# An antibody Fv against a MoaD/ThiS family protein

The starting design was a 228-residue antibody Fv, modelled with both chains lying across the strands, helices and loops of one face of its target, a MoaD/ThiS family protein.

Target: MMIKVKVTAYATLKKYIPQIKIGEFLTLELPEGTQLKEIYDRFLIPQEEVKQVFINGLRAENDTILKEDDRIAIFPPVAGG

Starting design: VH: QVKLQQSGAEFVKAGASVKLSCKTSGYTITDAFMHWVKQSPGQGLEWIGEIYPRLDNINYNQKFKGKATLTVDKSSSTAYMHLNSLTSEDSAVYYCTSIANSKLSWGQGTTVTVSS VL: DIELTQSPLSLPVSLGDQASISCTSSQSLDAKYGFPIFHWYLQKPGQSPKLLIYTISVRASGVPDRFSGSGSGTDFTLKISRVEAADLGIYFCSQYFNFTYTFGGGTKLEIK

Co-folded model of the target and the binder:
């Protein structure tokens, strides 16, 4: 069974998903039962470059099972001073 | 570290079958697709198919439907590919490959030689 | 089905030359759905393929900066600014879309 989710990535993470336009989400088809961390794997995004991930506006854990129509936003660490 | 360790070379007669293995370590086999790829002598790479072990969801290249059967033994963290009704055209190096922990890994390959 | 066509099939070089390898897809990889994933691999003699460039332009770990990838739509290019002996081998492009992998036919980089 397949699900469709929407993914975007911000700032320095855009290089791993270069087709994402500013302000847009990319639709992915994934098997039912896919965990959030498999998104990082699909795009070969180093886990240490991901600071926070939100699903539908709520902070999520890497082992969260994705659902149909989930909207996923991936954020890098913020360079601080 | 992710490792994909493939079984040894196979020397088989035409008409026989062979079952190749790909043992995984360094990740949980149900967390990723496992892909199989054929490389014939003097030829490029051909994708055979993929299996998603969490659901046993399998997708085959149409060319290999009926030729290849993909399975996974989760308890031994080992993926298998069964090739039936072998001909000389099946003589090739066969690879398993997977993406886990944000790294793309290939097994070392298994050479299958089919004699008439 | 997406087909990938590599050019040239054989690329003879002298060490220190610049090399350029083309991969053309039968369909645009800028698709809004199913996000095609485009990679380059190097296979050295007697070895399995190794990831070289992923997601069009990102170098894999340990890959020197003399390798670069670029492209969009249907046209993708791998460049090597100064070929070294360790770079000899067969280069493959690949794409993954809608649960189907496709590989290019390969480009052999060899000493002329």
């Amino acid at each position: 069974m397949m699900i469709k989710v929407k993914v975007t990535a911000y700032a320095t993470l855009k290089k791993y998903i270069p087709q994402i336009k500013i302000g847009e989400f990319l639709t992915l088809e994934l098997p039912e039962g896919t965990q959030l961390k498999e998104i990082y794997d699909r795009f070969l995004i180093p886990q240490e470059e991901v600071k926070q991930v939100f699903i539908n506006g709520l902070r999520a854990e890497n082992d969260t099972i994705l659902k149909e129509d989930d909207r996923i936003a991936i954020f890098p660490p913020v360079a601080g001073g | 570290q992710v490792k994909l360790q493939q079984s040894g070379a196979e020397f088989v007669k035409a008409g026989a079958s062979v079952k190749l293995s790909c043992k995984t370590s360094g990740y949980t086999i149900t967390d990723a697709f496992m892909h199989w790829v054929k490389q014939s002598p003097g030829q490029g790479l051909e994708w055979i198919g993929e299996i998603y072990p969490r659901l046993d969801n399998i997708n085959y290249n149409q060319k290999f439907k009926g030729k290849a059967t993909l399975t996974v033994d989760k308890s031994s963290s080992t993926a298998y590919m069964h090739l039936n009704s072998l001909t000389s055209e099946d003589s090739a190096v066969y690879y398993c490959t997977s993406i886990a922990n944000s790294k793309l890994s290939w097994g070392q390959g298994t050479t299958v030689t089919v004699s008439s | 089905d997406i087909e990938l066509t590599q050019s040239p099939l054989s690329l003879p070089v002298s060490l220190g030359d610049q090399a350029s390898i083309s991969c053309t897809s039968s369909q645009s990889l800028d698709a809004k759905y199913g996000f095609p994933i485009f990679h380059w691999y190097l296979q050295k003699p007697g070895q399995s393929p190794k990831l070289l460039i992923y997601t069009i332009s990102v170098r894999a770990s340990g890959v020197p900066d003399r390798f670069s990838g670029s492209g969009s739509g249907t046209d993708f290019t791998l460049k090597i600014s100064r070929v070294e002996a360790a770079d000899l081998g067969i280069y493959f492009c690949s794409q993954y879309f809608n649960f189907t992998y496709t590989f290019g036919g390969g480009t052999k980089l060899e000493i002329k």

All structures and binding changes here were computed by a model, and none was measured. Numbering is sequential along each chain, with binder residues marked heavy or light.

The heavy chain's second loop covered the target from Pro31 to Glu38, while its third loop met target Asp41, Leu44 and Ile45 near the end of a helix. The light chain's first loop paired backbones with target Thr27 and packed against target Leu26 and Phe43. Its second loop rested on target Tyr16 and Pro18.

## Trial 1: heavy tyrosine 52 to phenylalanine, heavy arginine 54 to lysine, light leucine 29 to isoleucine

Heavy Tyr52 hydrogen-bonded to target Glu38, and heavy Arg54 formed a salt bridge with the same carboxylate. Light Leu29 only grazed target Gln19. The triple variant's predicted engagement with the target faded sharply.

No reliable pose emerged, and the parent sequence stayed. Losing the hydroxyl and guanidinium together may have unsettled the contacts around target Glu38, but no single mutation could be blamed.

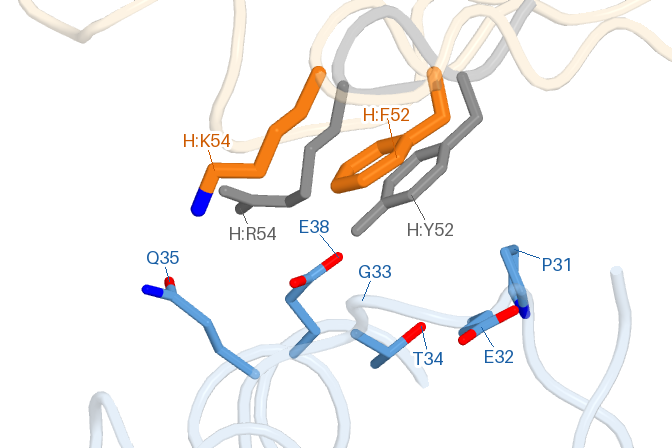
Heavy tyrosine 52 to phenylalanine and arginine 54 to lysine, laid onto the parent's pose, with old side chains gray, new ones orange, and target residues including Gln35 and Glu38 blue. Only one of the repeated predictions is pictured each time, with dashes for its possible hydrogen bonds; the text counts only contacts that most of the models share.

## Trial 2: heavy leucine 55 to phenylalanine, light tyrosine 54 to leucine, light isoleucine 56 to valine

Heavy Leu55 lay against target Pro31 and Glu32, and light Ile56 brushed target Pro18 and Gln19. Light Tyr54, a framework residue, contacted target Tyr16 and Leu44, hydrogen-bonding to the latter's backbone. My guess from the model was that these mutations greatly weakened binding.

The variant could not be placed with confidence. I suspected the missing tyrosine ring and hydroxyl, although the other mutations could have contributed.

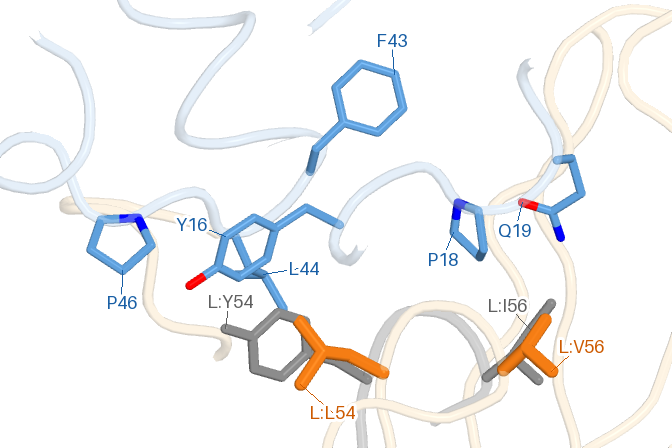
Light tyrosine 54 to leucine and isoleucine 56 to valine, with target Tyr16, Pro18 and Leu44.

## Trial 3: heavy serine 102 to histidine, light phenylalanine 35 to asparagine, light tyrosine 54 to alanine

Heavy Ser102 hydrogen-bonded to target Asp41 and the backbone of target Ile45. Light Phe35 covered a patch including target Leu26 and Phe43, while light Tyr54 spanned target Tyr16 and Leu44. Our model suggested that the combination hindered recognition.

There was no trustworthy pose to inspect. Removing two aromatic rings probably cost hydrophobic packing, and histidine may have crowded the serine's site.

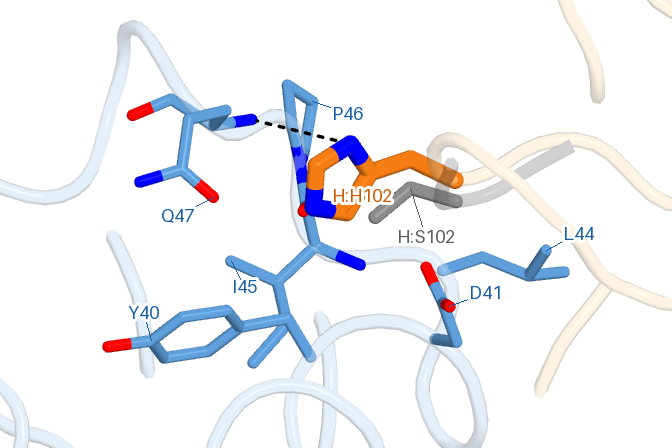
Heavy serine 102 to histidine, with target Asp41, Leu44 and Ile45.

## Trial 4: heavy serine 102 to aspartate

Here heavy Ser102, with its bonds to target Asp41 and Ile45, changed alone. Following the mutation to aspartate, the complex showed impaired predicted binding.

The pose was uncertain, but chemistry offered a reason. A charged aspartate cannot donate a hydrogen bond as serine does, and it would probably repel target Asp41.

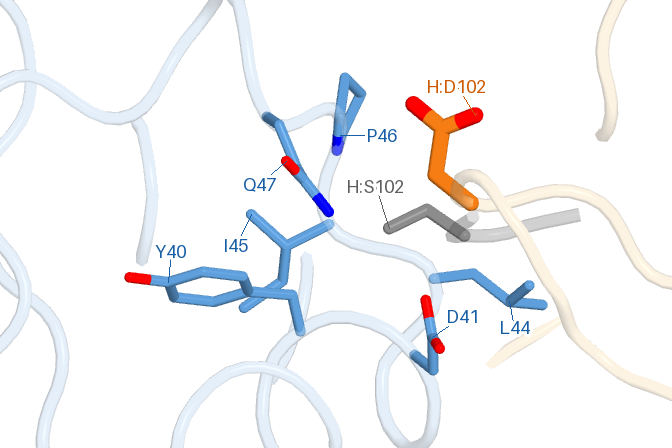
Heavy serine 102 to aspartate, with target Asp41, Leu44 and Ile45.

## Trial 5: light alanine 31 to serine

Light Ala31 made only a glancing contact with target Leu26. The serine variant's predicted engagement intensified, and it became the parent sequence.

The serine itself just skimmed target Gln19 and Leu26. Elsewhere, heavy Phe33, Leu55 and Asn57 gained packing against target Glu38, Gly33 and Pro31 respectively, while heavy Tyr52 and Arg54 lost their polar bonds to target Glu38. The Fv may have settled differently, since the local contacts did not explain the gain.

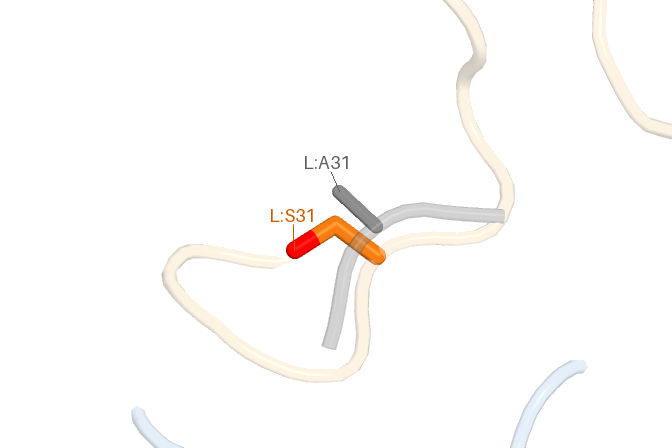
Light alanine 31 to serine, with no target residue near enough to draw.

## Trial 6: heavy phenylalanine 33 to isoleucine, heavy arginine 54 to tyrosine, light serine 31 to threonine

Heavy Phe33 rested on target Pro31 and Glu38, heavy Arg54 lay against target Gln35, and light Ser31 was marginal. My reading of the prediction was that these mutations weakened binding.

Heavy Tyr54 kept the contact with target Gln35, but heavy Ile33 scarcely reached target Glu38, and light Thr31 remained marginal. Light Tyr96 also lost a hydrogen bond to target Arg42. Reduced packing at heavy 33 was a plausible contributor.

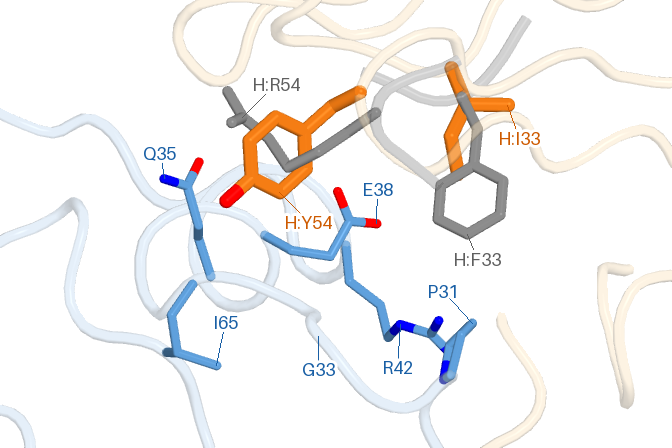
Heavy arginine 54 to tyrosine and phenylalanine 33 to isoleucine, with target Pro31, Gln35 and Glu38.

## Trial 7: heavy serine 102 to glycine, light lysine 32 to isoleucine, light phenylalanine 35 to isoleucine

Heavy Ser102 still held target Asp41 and Ile45, and light Phe35 covered target Gln19, Leu26 and Phe43. Light Lys32 made a salt bridge to target Glu24 and a backbone bond to target Thr27. Our model suggested poorer recognition for this variant.

Light Ile35 preserved the packing, but light Ile32 had no stable contact and heavy Gly102 kept only its backbone bond to target Asp41. Light Tyr96 again lost its bond to target Arg42. The missing polar interactions seemed the likeliest cause.

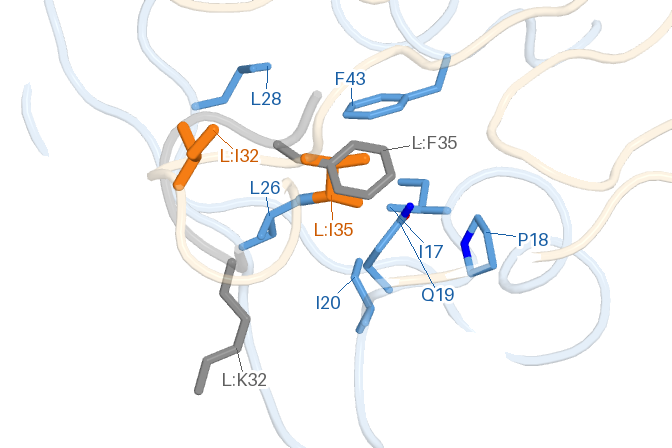
Light phenylalanine 35 to isoleucine and lysine 32 to isoleucine, with target Gln19, Leu26 and Phe43.

## Trial 8: heavy isoleucine 99 to glutamate

Heavy Ile99 sat against target Asp41 and Leu44. With glutamate there, the modelled complex showed severely impaired binding.

No dependable pose was found. The mutation probably exchanged useful nonpolar packing for a partly buried charge beside another carboxylate.

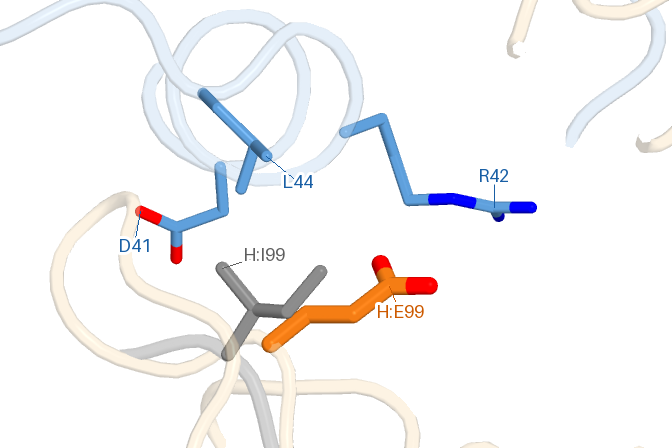
Heavy isoleucine 99 to glutamate, with target Asp41, Arg42 and Leu44.

## Trial 9: light valine 58 to isoleucine

Light Val58 leaned on target Lys15 and Tyr16. The isoleucine variant was predicted to engage the target more strongly, and the mutation joined the parent sequence.

The contact partners stayed the same. The extra methylene may simply have fitted more snugly against this helical patch.

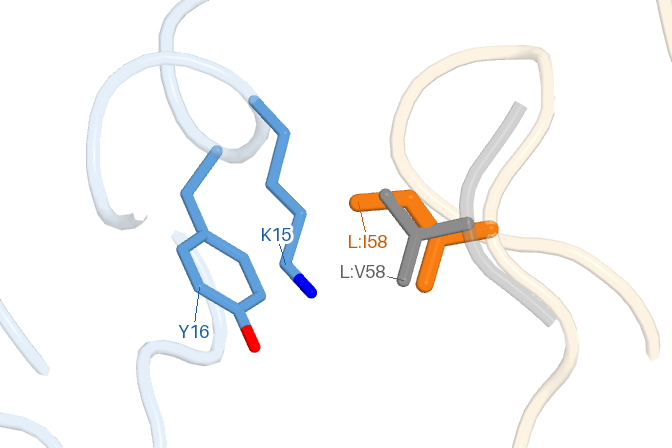
Light valine 58 to isoleucine, with target Lys15 and Tyr16.

## Trial 10: heavy aspartate 31 to histidine, light phenylalanine 35 to leucine, light proline 36 to asparagine

Heavy Asp31 formed a salt bridge with target Lys37. Light Phe35 lay over target Gln19, Leu26 and Phe43, while light Pro36 had no consistent partner. My guess from the computation was that these mutations strengthened binding, and all three were carried forward.

Heavy His31 gave up the salt bridge. Light Leu35 packed against target Leu28, Arg42 and Phe43, and light Asn36 hydrogen-bonded through its backbone to target Gln19. Heavy Tyr52 regained its bond to target Glu38, and heavy Phe33 traded target Pro31 for Asp41. Replacing proline may have let the light loop seat better, though the credit could not be divided.

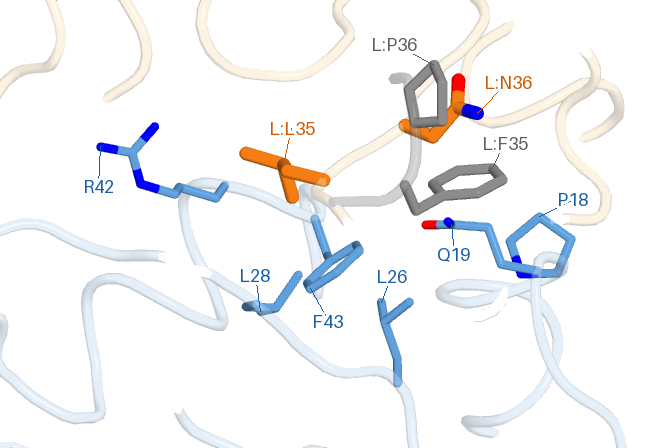
Light phenylalanine 35 to leucine and proline 36 to asparagine, with target Gln19, Leu28, Arg42 and Phe43.

## Trial 11: light leucine 29 to glutamate

Light Leu29 only brushed target Gln19. The glutamate variant's predicted engagement remained about steady, so the parent sequence was kept.

The glutamate grazed target Pro18 and Gln19, and light Lys32 lost its packing against target Ile20. At the rim, the new charge could presumably stay solvated.

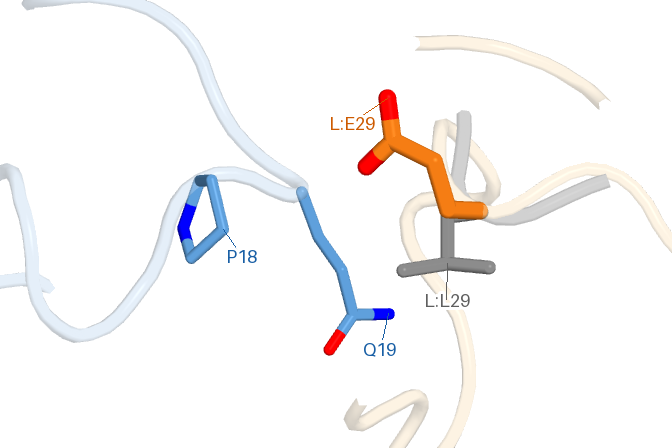
Light leucine 29 to glutamate, with target Pro18 and Gln19.

## Trial 12: heavy tyrosine 52 to glutamine

Heavy Tyr52 both packed against target Glu38 and hydrogen-bonded to it. I read the prediction for glutamine as essentially unchanged binding, and the parent sequence stood.

Glutamine lost the packing but kept the hydrogen bond, suggesting that a donor could serve here without an aromatic ring.

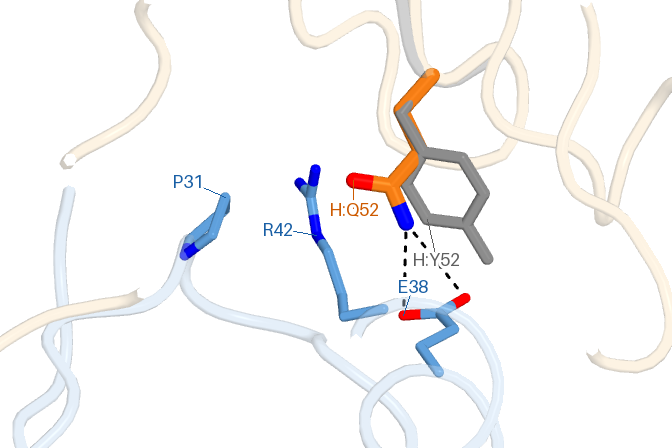
Heavy tyrosine 52 to glutamine, with target Pro31, Glu38 and Arg42.

## Trial 13: heavy phenylalanine 33 to lysine, light glycine 34 to serine, light leucine 35 to tyrosine

Heavy Phe33 lay along target Glu38, Asp41 and Arg42. Light Gly34 made backbone bonds to target Gln19 and Thr27, and light Leu35 met target Leu28, Arg42 and Phe43. Our model suggested that these mutations greatly hindered recognition.

Heavy Lys33 brought a positive charge close to target Arg42. Light Ser34 lost both backbone bonds, and light Ser31 lost one to target Gln19, although light Tyr35 still packed. Repulsion and a distorted loop were both plausible, since glycine allows backbone angles that serine disfavors.

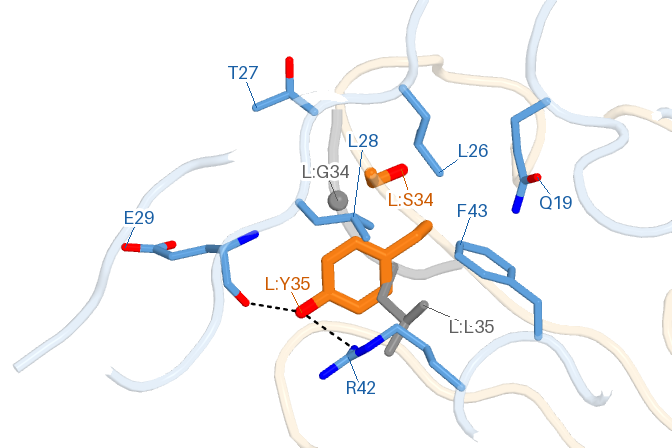
Light leucine 35 to tyrosine and glycine 34 to serine, with target Gln19, Thr27, Leu28 and Phe43.

## Trial 14: heavy leucine 104 to phenylalanine

Heavy Leu104 hardly reached target Leu44. Following the mutation to phenylalanine, computed binding was about the same, and the change was not kept.

The ring found no lasting contact, so this position probably contributed little. Light Lys32 again lost its packing against target Ile20 without evident cost.

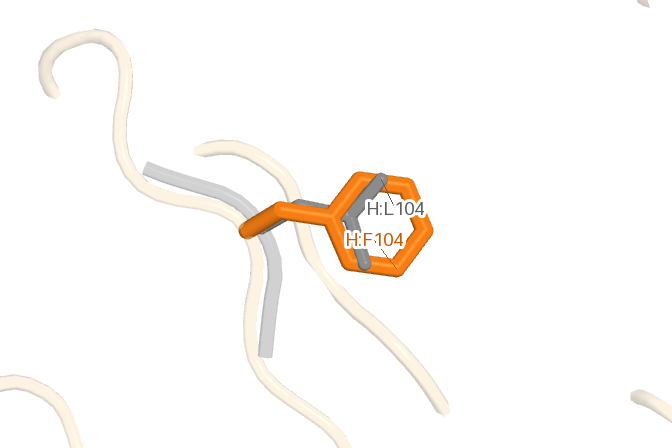
Heavy leucine 104 to phenylalanine, with no target residue close enough to show.

## Trial 15: light tyrosine 96 to leucine

In this parent sequence, light Tyr96 made only faint contact with target Arg42. The leucine variant's engagement was predicted to hold roughly steady, and it was not adopted.

Leucine made no persistent contact, but there had apparently been little to lose.

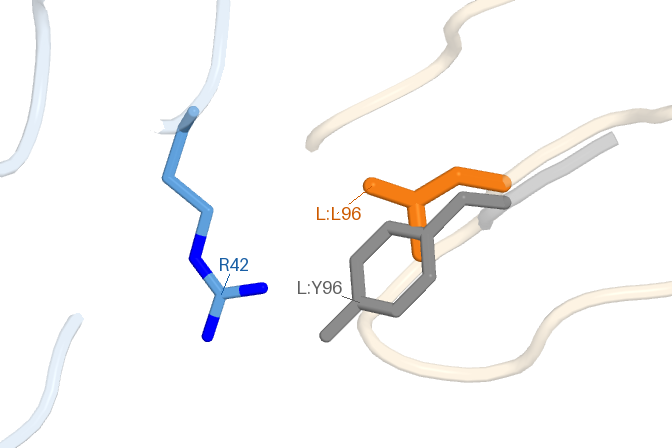
Light tyrosine 96 to leucine, with target Arg42.

## The final design and what the target favored

The best design came from trial 10, with predicted binding far better than at the start. It carried heavy aspartate 31 to histidine and, in the light chain, alanine 31 to serine, phenylalanine 35 to leucine, proline 36 to asparagine and valine 58 to isoleucine. Its interface was confidently modelled.

Final design: VH: QVKLQQSGAEFVKAGASVKLSCKTSGYTITHAFMHWVKQSPGQGLEWIGEIYPRLDNINYNQKFKGKATLTVDKSSSTAYMHLNSLTSEDSAVYYCTSIANSKLSWGQGTTVTVSS VL: DIELTQSPLSLPVSLGDQASISCTSSQSLDSKYGLNIFHWYLQKPGQSPKLLIYTISIRASGVPDRFSGSGSGTDFTLKISRVEAADLGIYFCSQYFNFTYTFGGGTKLEIK

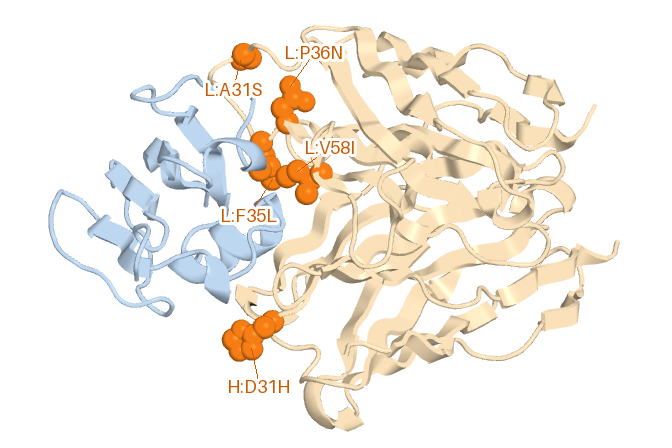
The final complex, with the target pale blue, the binder pale orange, and side chains that differ from the start as orange spheres.

In the heavy chain, the predictions favored a close fit along the target from Glu38 to Ile45. That meant an aromatic ring at heavy 33, a hydrogen-bond donor at heavy 52 with Arg54 alongside, a hydrophobic side chain at heavy 99 and a small hydroxyl-bearing one at heavy 102.

In the light chain, they favored a first loop whose backbone bonded to target Gln19 and Thr27. The best version combined light Ser31, Gly34 and Asn36 with light Lys32 facing target Glu24 and a hydrophobic light Leu35 against target Phe43. Light Tyr54 and Ile58 covered target Tyr16, and light Phe99, never varied, covered target Met2, Glu29 and Pro31. Light 29, light 96 and heavy 104 tolerated single mutations without gain.

The predictions argued most clearly against acidic side chains at heavy 99 or 102, beside target Asp41. More tentatively, because the evidence came from combined mutations, they disfavored placing a positive charge near target Arg42, replacing light Gly34 or removing the ring of light Tyr54.